The target is an SCP2 domain-containing protein from Actinomycetota.

Target sequence: MPYPFLSPEWIAAMRELRAEYAEHDREVEFDLAANVTVTEPPFGDGAILGHIDTTGPALTIEEGHLDNADFGIEVPWEVAKQLFVDRDPALVMPALMGGKVKLTGDSSKVLAFAALLAPQPGQSLPVPDDTEVDVDVVKSLVARIDEITET

Starting minibinder sequence: GDEEQLQMRREMLEAAIAKIKYLEGLYEEEKKKNSPKAEPIAAEIEIYSIDKEQLEEFLKENQ

The predicted pose of the binder on its target:
């Protein structure tokens, strides 16, 4: 059964998916920590607080803010959902650089984060150049994510 | 507010310019050595150049 993006049920389902796919993790070390605030969700009592840290999958979300994150991102829920549903890496940079999100903290770290999300020339997926990525596992994970996510 | 967000983007633009300049220096060093490391550096320059152009466009539209 699909759930609204970032709803409590969605988060619980994503955690189960992450655990199921943990044996396929390819650790990409992010030397970055970011707090995320998602404003105006169509559910709950206020903004959703989360953070991004070093992860295997790019789609994992951890609850709450860190005390000493490098930078912060504040984004309306509708913007975040659209970026997530579209999954077009080319749309992420204009949104991040433009006025659709609010940014705080270390400007150099924000820039480094943006560079990590950029697609490599000639690639449709944002993957590291020297990594051995199992495309079938990635396609399977994306399909599972689509099954749990309301559009 | 709006001025804080403009200032953040100005700082990001300064960082991008500095990063590109630094990478261009590294690229020239590796290119002189005929090193295979020159190609990844060139790709990184392209990534930051796109970011630089997007930041320049945002600031032009919002000044």
């Amino acid at each position: 059964m699909p759930y609204p993006f970032l709803s409590p049920e969605w988060i619980a389902a994503m955690r189960e998916l992450r655990a199921e796919y943990a044996e396929h993790d390819r650790e990409v070390e992010f030397d970055l920590a970011a707090n995320v605030t998602v404003t105006e969700p169509p559910f709950g009592d206020g903004a959703i607080l989360g953070h991004i840290d070093t992860t295997g999958p790019a789609l994992t979300i951890e609850e709450g803010h860190l005390d000493n994150a490098d930078f912060g991102i504040e984004v309306p829920w509708e913007v975040a959902k659209q970026l997530f549903v579209d999954r077009d890496p080319a749309l992420v940079m204009p949104a991040l650089m433009g006025g659709k999100v609010k940014l705080t903290g270390d400007s150099s770290k924000v820039l480094a984060f943006a560079a990590l999300l950029a697609p490599q020339p000639g690639q449709s997926l944002p993957v590291p150049d020297d990594t051995e990525v199992d495309v079938d596992v990635v396609k399977s994970l994306v399909a599972r994510i689509d099954e749990i996510t309301e559009t | 507010g709006d001025e804080e967000q403009l200032q953040m983007r100005r700082e990001m633009l300064e960082a991008a310019i500095a990063k590109i300049k630094y990478l261009e220096g590294l690229y020239e060093e590796e290119k002189k050595k005929n090193s295979p490391k020159a190609e990844p550096i060139a790709a990184e320059i392209e990534i930051y150049s796109i970011d630089k152009e997007q930041l320049e466009e945002f600031l032009k539209e919002n000044q």

All structures and binding effects described here are computed by a model, not measured.

## Round 1: positions 11, 48 and 54

The first variant is E11->L/Y48->Q/Q54->F. In the binder's first helix, E11 grazes target S107. In the second, Y48 rests on target L111 and A115, and Q54 on P94 and M97.

The variant is predicted to bind far worse, and the starting design remains the parent sequence. The model cannot place it reliably on the target. Losing the tyrosine's hydrophobic contact may contribute, but the swaps cannot be judged separately.

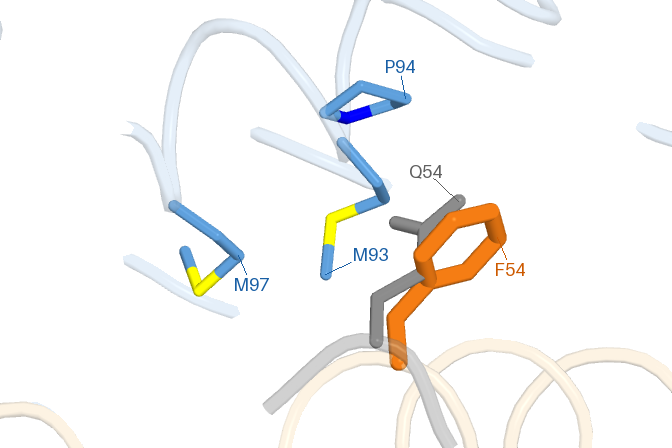
Q54->F beside target M93, P94 and M97, with the old side chain in gray, the new one in orange and target residues in blue. In every panel, a dashed line is a polar contact in that particular model; some don't hold up in repeat predictions, and the text doesn't count them.

## Round 2: position 16

A16->I enlarges a small first-helix residue that touches target L111.

Predicted binding is worse than for the parent sequence, so alanine stays. Isoleucine still meets L111, but binder M12 loses target M97 and binder I47 loses A115 and A118, while binder F58 picks up M97. The branched side chain probably needs more room than this spot offers.

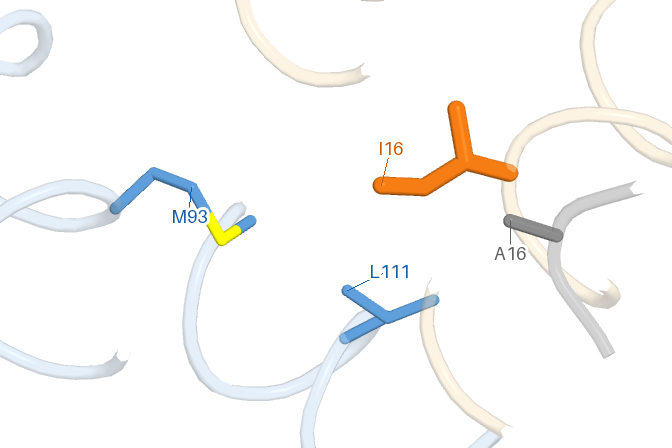
A16->I with target M93 and L111.

## Round 3: position 8

M8->F replaces a first-helix methionine lying along target L103, T104, G105 and S107.

Per the model, the swap probably leaves recognition intact, and it is not adopted. The ring keeps those contacts and reaches V110. Binder R9 gains target M97, while binder M12 loses L103, suggesting that packing is redistributed with little net benefit.

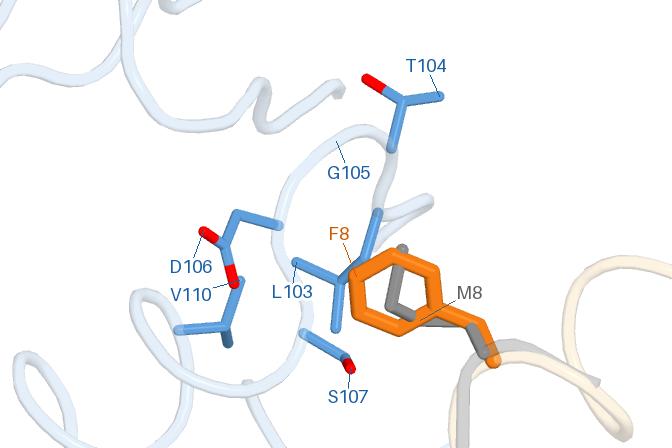
M8->F with target L103 through S107, and V110.

## Round 4: position 44

E44->D shortens an acidic second-helix residue that has no lasting contact with the target.

The binder carrying it is expected to match the parent sequence, which stays unchanged. D44 hydrogen-bonds to target S124, including its backbone, but binder D51 and Q54 lose M97 amid other shifts. New bonds to a loop may be worth little when water can serve the same groups and packing is lost elsewhere.

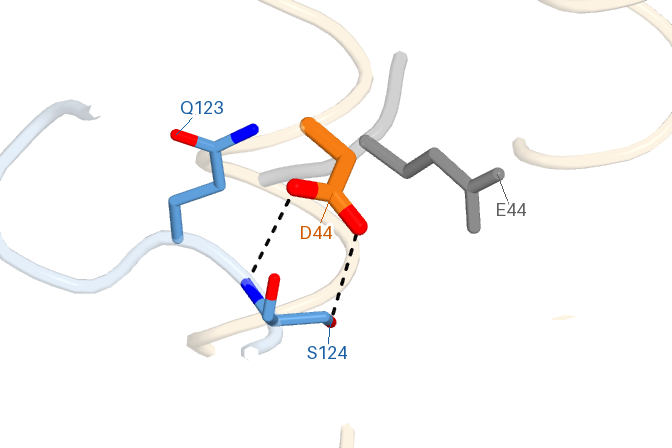
E44->D with target Q123 and S124.

## Round 5: position 15

A15->H changes a first-helix alanine that only brushes target S108 and L111.

This variant is predicted to bind better and becomes the parent sequence. H15 lies against target S107 and S108 and hydrogen-bonds to S107. Binder E11 now bonds to S107 too, although binder F58 loses G99. Histidine seems to suit these serines because it both spans the gap and offers a polar partner.

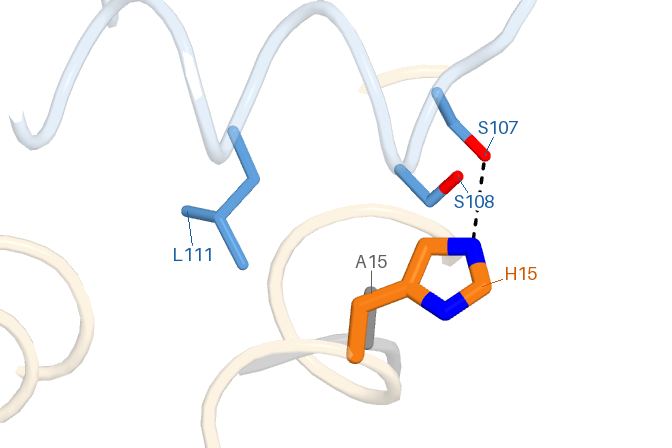
A15->H with target S107, S108 and L111.

## Round 6: position 40

P40->Q replaces a second-helix proline that makes no consistent target contact.

The computed result is equivalent to the parent sequence, so proline stays. Glutamine does not engage the target either, which probably explains the indifference.

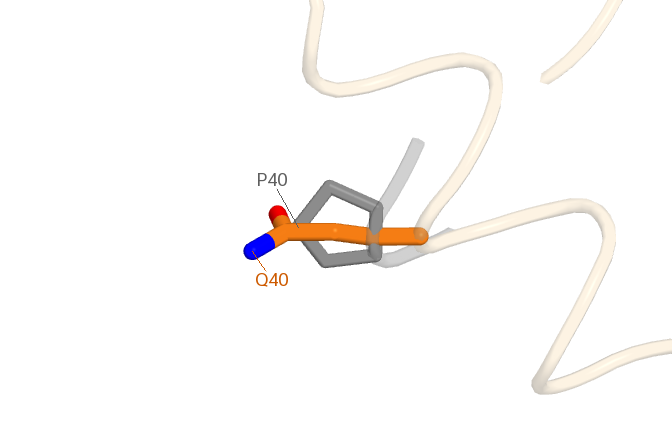
P40->Q, with no target residue near enough to be drawn.

## Round 7: positions 8, 9 and 16

M8->Q/R9->K/A16->Y alters the first helix. M8 touches target L103, T104 and S107, and A16 touches L111. R9 leans on L103 and hydrogen-bonds to the backbone of L96, M97, G98 and V101.

Per the model, these swaps probably impair recognition severely, and they are dropped. No dependable complex emerges. Lysine keeps arginine's charge but lacks the broad guanidinium group that can bond to several backbone carbonyls at once. Bulk at 16 and polarity at 8 are also plausible causes.

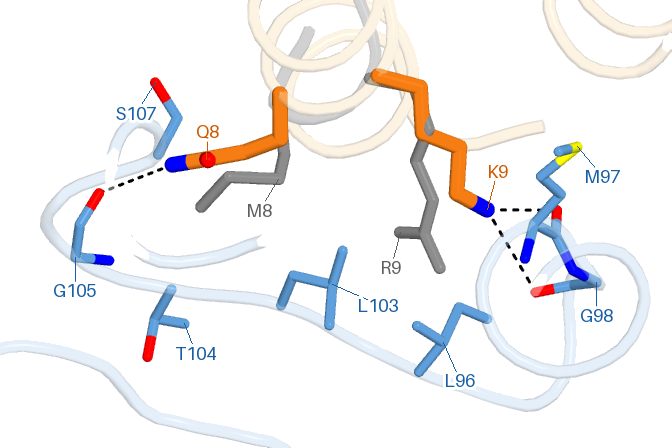
R9->K and M8->Q with target L96 through G98, L103 through G105, and S107.

## Round 8: position 8

M8->F returns, now alongside H15. Here the methionine contacts target L103, T104 and S107.

The binder carrying it is expected to perform about as well as the parent sequence, which is retained. F8 adds target G105 and V110, and binder F58 regains G99. Methionine apparently already supplies the packing this site needs.

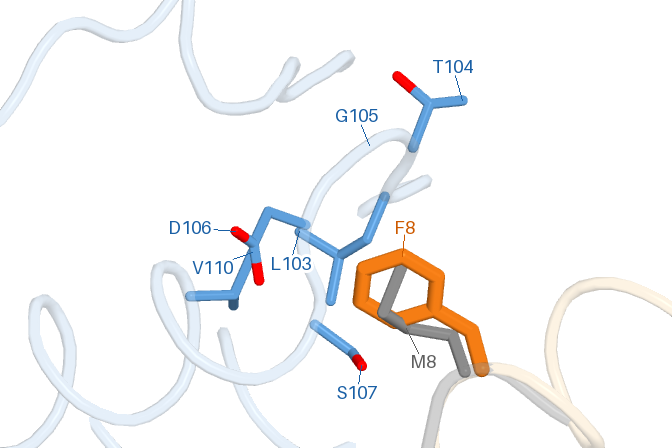
M8->F in the H15 background, with target L103 through S107, and V110.

## Round 9: positions 8, 47 and 51

M8->F/I47->T/D51->I combines the same swap at 8, next to target L103, T104 and S107, with two in the second helix. I47 touches target A115, and D51 sits against M97 and L111.

The variant is predicted to bind better, and all three swaps enter the parent sequence. F8 again adds G105 and V110, T47 keeps A115, and I51 nestles among M93, L111, A114 and A115. Binder M12 also gains L111, and F58 gains G99.

Because M8->F is neutral alone, the second-helix swaps probably matter more. Pressing aspartate against a hydrophobic patch strips water from its charge without compensation, a cost isoleucine avoids, though that swap is not isolated here.

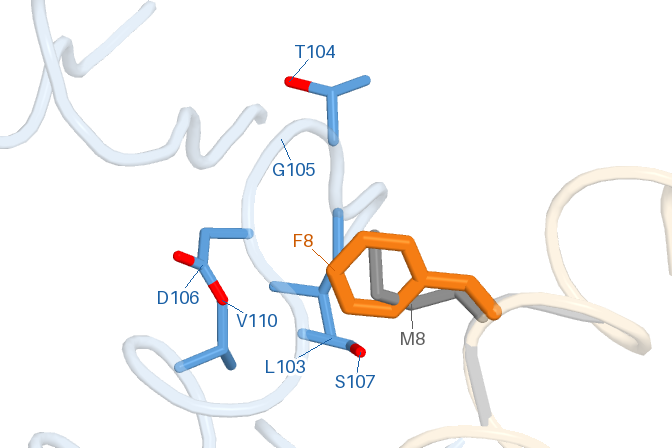
M8->F with target L103 through S107, and V110.

## Round 10: position 47

T47->I restores the original residue where threonine touches target A115.

Computed binding is equivalent to that of the parent sequence, so T47 stays. Isoleucine extends to target A118 and P121 without evident benefit. With the swaps at 8 and 47 each neutral when tested singly, D51->I is the likeliest source of the gain in round 9.

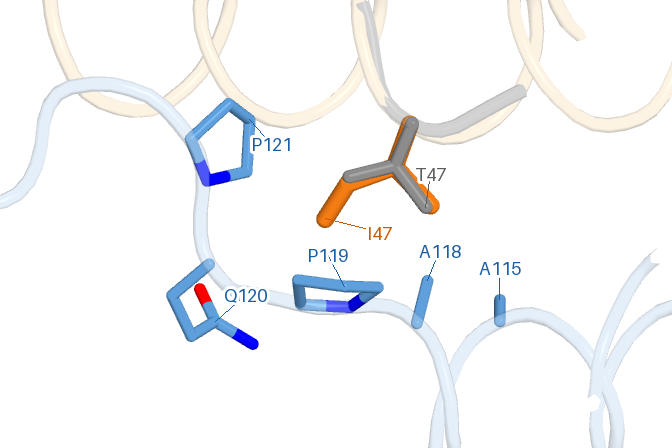
T47->I with target A115 and A118 through P121.

## Round 11: position 54

Q54->D puts a shorter, acidic side chain in place of the glutamine against target P94 and M97.

Per the model, this probably enhances recognition, and D54 joins the parent sequence. It keeps both contacts and adds M93. Farther along the interface, binder A43 gains target G122 and Q123, and binder E44 gains Q123. The shorter side chain may let the helix settle closer, but the contacts do not explain why a charge suits these nonpolar neighbors.

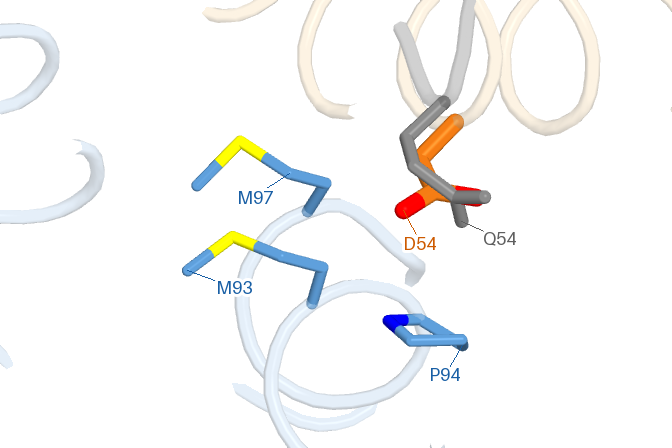
Q54->D with target M93, P94 and M97.

## Round 12: positions 46, 48 and 54

E46->N/Y48->S/D54->K changes the second helix. E46 touches target Q120, Y48 covers L111 and A115, and D54 meets M93, P94 and M97.

The binder carrying these swaps is expected to underperform the parent sequence and is set aside. N46 keeps Q120, but S48 no longer holds on to the target, K54 loses P94, and binder E44 loses Q123. Removing the aromatic cover, reversing the charge at 54, or both could be responsible.

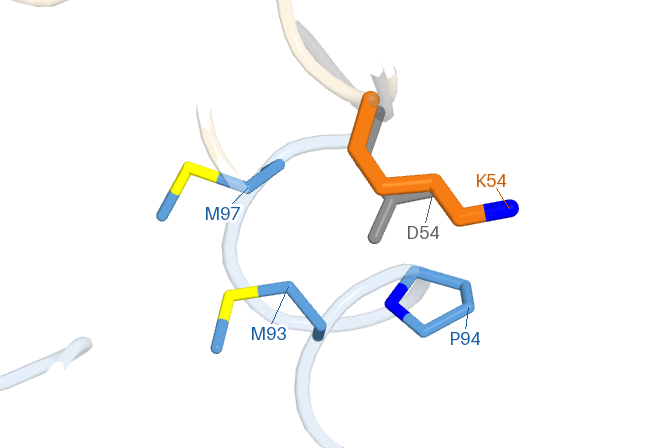
D54->K with target M93, P94 and M97.

## Round 13: position 16

A16->L tries another hydrophobic residue in place of the alanine facing target L111.

The variant is predicted to bind far worse, so A16 stays. Leucine still touches L111, but binder M12 loses that contact. Binder A43 and E46 lose target Q123 and Q120, respectively, even as binder T47 gains packing on Q120 and a hydrogen bond to the P121 backbone. As with isoleucine, extra bulk seems to push the surrounding interface out of place.

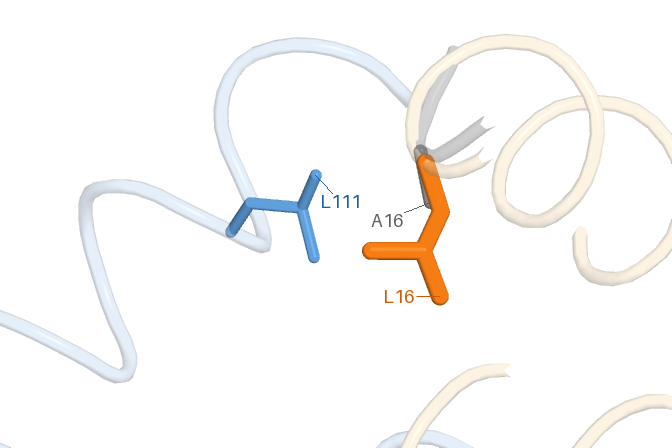
A16->L with target L111.

## Round 14: positions 11, 43 and 44

E11->V/A43->V/E44->L makes three sites more hydrophobic. E11 hydrogen-bonds to target S107, A43 lies against G122 and Q123, and E44 touches Q123.

Predicted binding falls below that of the parent sequence, which is kept. V11 only skims S107, V43 shifts to P121, and L44 finds no stable partner. Binder E46 loses Q120, and binder T47 loses its hydrogen bonds to Q123 and the Q120 backbone. Together the swaps appear to unsettle the fit against this largely polar target loop.

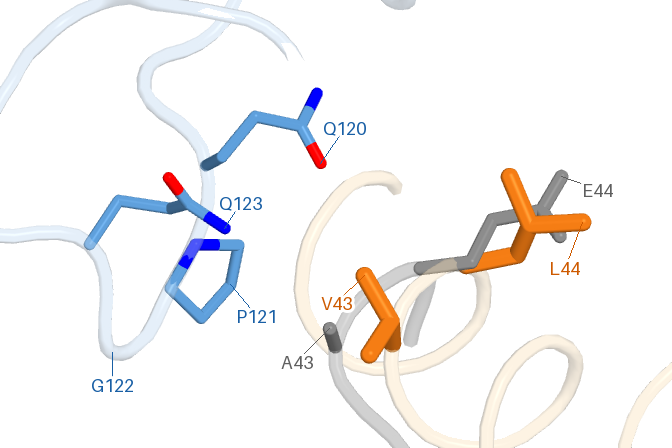
A43->V and E44->L with target Q120 through Q123.

## Round 15: position 8

F8->Y adds a hydroxyl to the ring resting on target L103, T104, G105, S107 and V110.

Per the model, recognition is probably unchanged, and F8 stays. Tyrosine keeps the packing and hydrogen-bonds to the backbone of T104, G105 and S107, while binder E11 loses its bond to S107. The new bonds may merely repay the cost of taking the hydroxyl out of water.

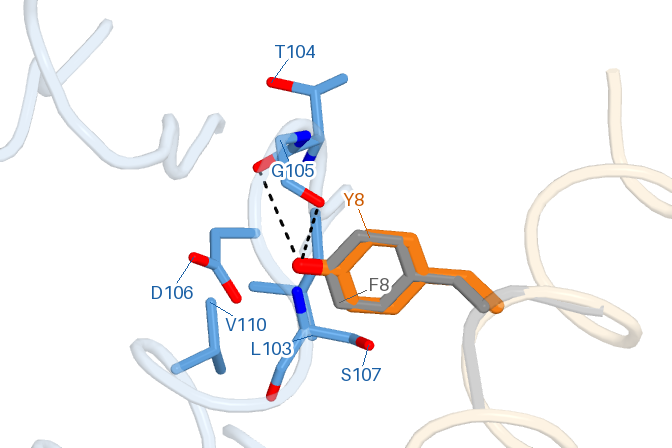
F8->Y with target L103 through S107, and V110.

## Round 16: positions 5, 8 and 9

Q5->L/F8->K/R9->K changes the start of the first helix. Q5 touches target K102 and hydrogen-bonds to the L103 backbone. F8 covers L103 through G105, S107 and V110. R9 leans on M97 and bonds to the backbone of L96, M97, G98 and V101.

The binder carrying them is expected to fall far short of the parent sequence and is discarded. The model finds no convincing way to dock it. R9->K is shared with round 7, which casts suspicion on it without isolating it. Leucine also cannot make glutamine's side-chain hydrogen bond, and K8 puts a charge where a nonpolar ring sat.

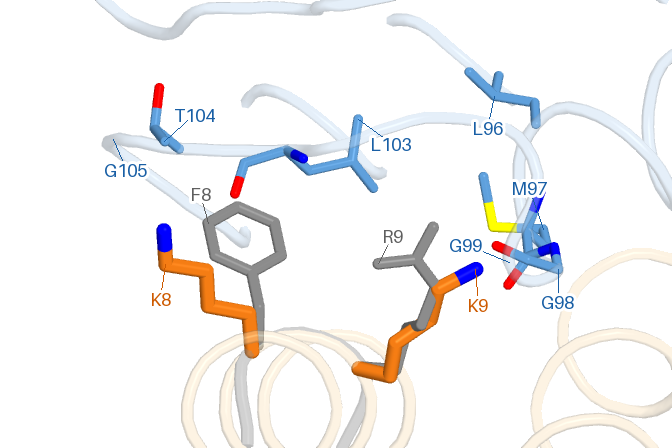
F8->K and R9->K, with the variant overlaid on the earlier design's pose, beside target L96 through G99 and L103 through G105.

## Round 17: position 11

E11->R reverses the charge of the residue that hydrogen-bonds to target S107.

The variant is predicted to bind about as well, and E11 stays. Arginine makes only glancing contact with S107. The glutamate's bond thus seems dispensable, perhaps because binder H15 also engages that serine.

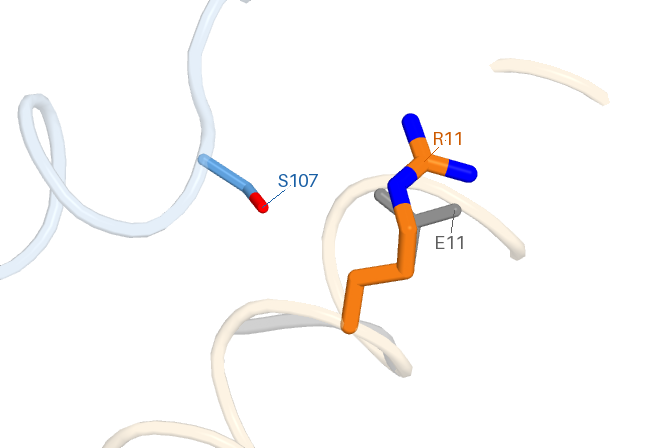
E11->R with target S107.

## Round 18: positions 5, 43 and 54

In Q5->M/A43->L/D54->W, the outgoing Q5 touches target K102 and bonds to the L103 backbone. A43 meets G122 and Q123, and D54 meets M93, P94 and M97.

Computed binding is worse than for the parent sequence, so none is kept. M5 trades its contacts for G99, L43 just grazes P121, and W54 reaches no new partner. Binder R9 loses packing on M97, while binder E44 and E46 lose Q123 and Q120. The missing backbone bond and the added bulk are both plausible causes.

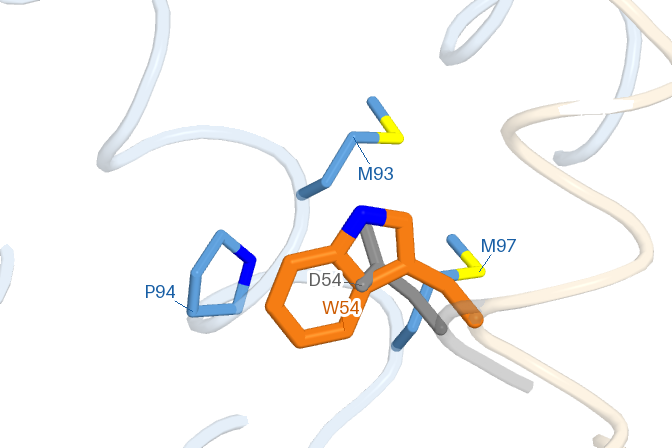
D54->W with target M93, P94 and M97.

## Round 19: positions 8, 37 and 58

F8->L/K37->L/F58->H spans both helices. F8 covers target L103 through G105, S107 and V110, K37 has no persistent target contact, and F58 lies on G98 and G99.

Per the model, recognition probably stays intact, and the parent sequence is unchanged. L8 retains only L103 and T104, H58 retains G98, and L37 stays off the target. Binder M12 loses L111. These lost contacts appear to matter little, though opposing effects could cancel.

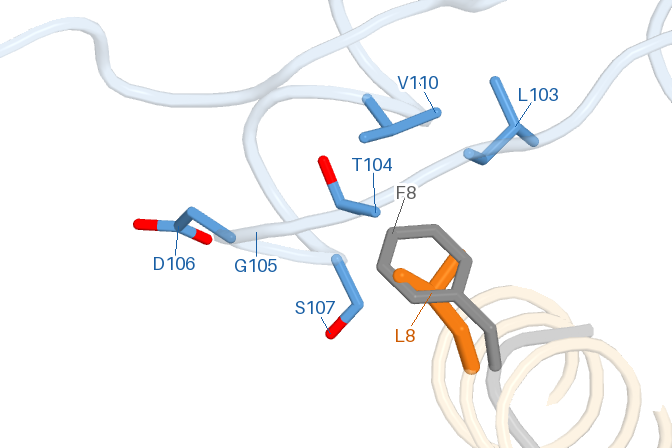
F8->L with target L103 through S107, and V110.

## What the predictions favor

The best design is the parent sequence reached in round 11. It carries M8->F/A15->H/I47->T/D51->I/Q54->D and is predicted to bind far better than the start, with a confidently modelled interface.

Final sequence: GDEEQLQFRREMLEHAIAKIKYLEGLYEEEKKKNSPKAEPIAAEIETYSIIKEDLEEFLKENQ

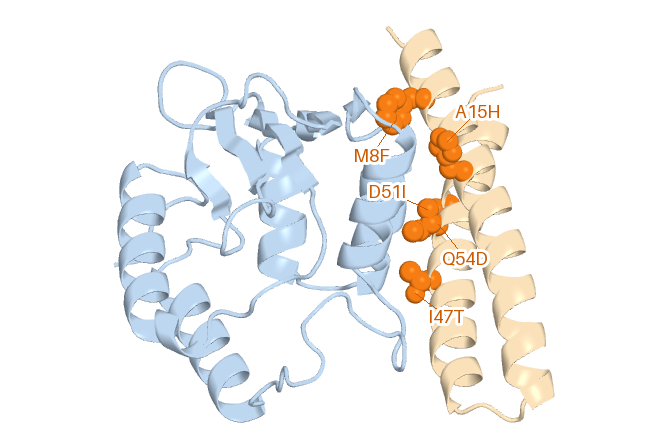
The whole final complex, with the target in pale blue, the binder in pale orange and side chains that differ from the start as orange spheres.

The predictions favor hydrophobic cover for target M93, M97, L111, A114 and A115, supplied by binder M12, Y48, I51 and L55. Isoleucine appears to suit position 51 better than aspartate. Position 16 needs to stay small, as with alanine, while position 8 accepts methionine, phenylalanine, tyrosine and probably leucine.

Around this core, the model favors histidine at binder position 15, facing target S107 and S108, and aspartate at 54. Binder Q5 and R9 bond to the target's backbone and look worth preserving, though neither is changed alone. Small or polar residues at 43, 44 and 46 appear to suit the target's Q120 to Q123 loop, and positions 11, 40 and 47 show some latitude.

The clearest thing to avoid is bulk at binder position 16. Combinations that remove R9 or Y48, or put larger hydrophobic residues at 43, are also predicted to weaken binding. Extra contacts or hydrogen bonds alone, as at 8, 44 and 47, do not ensure a predicted gain.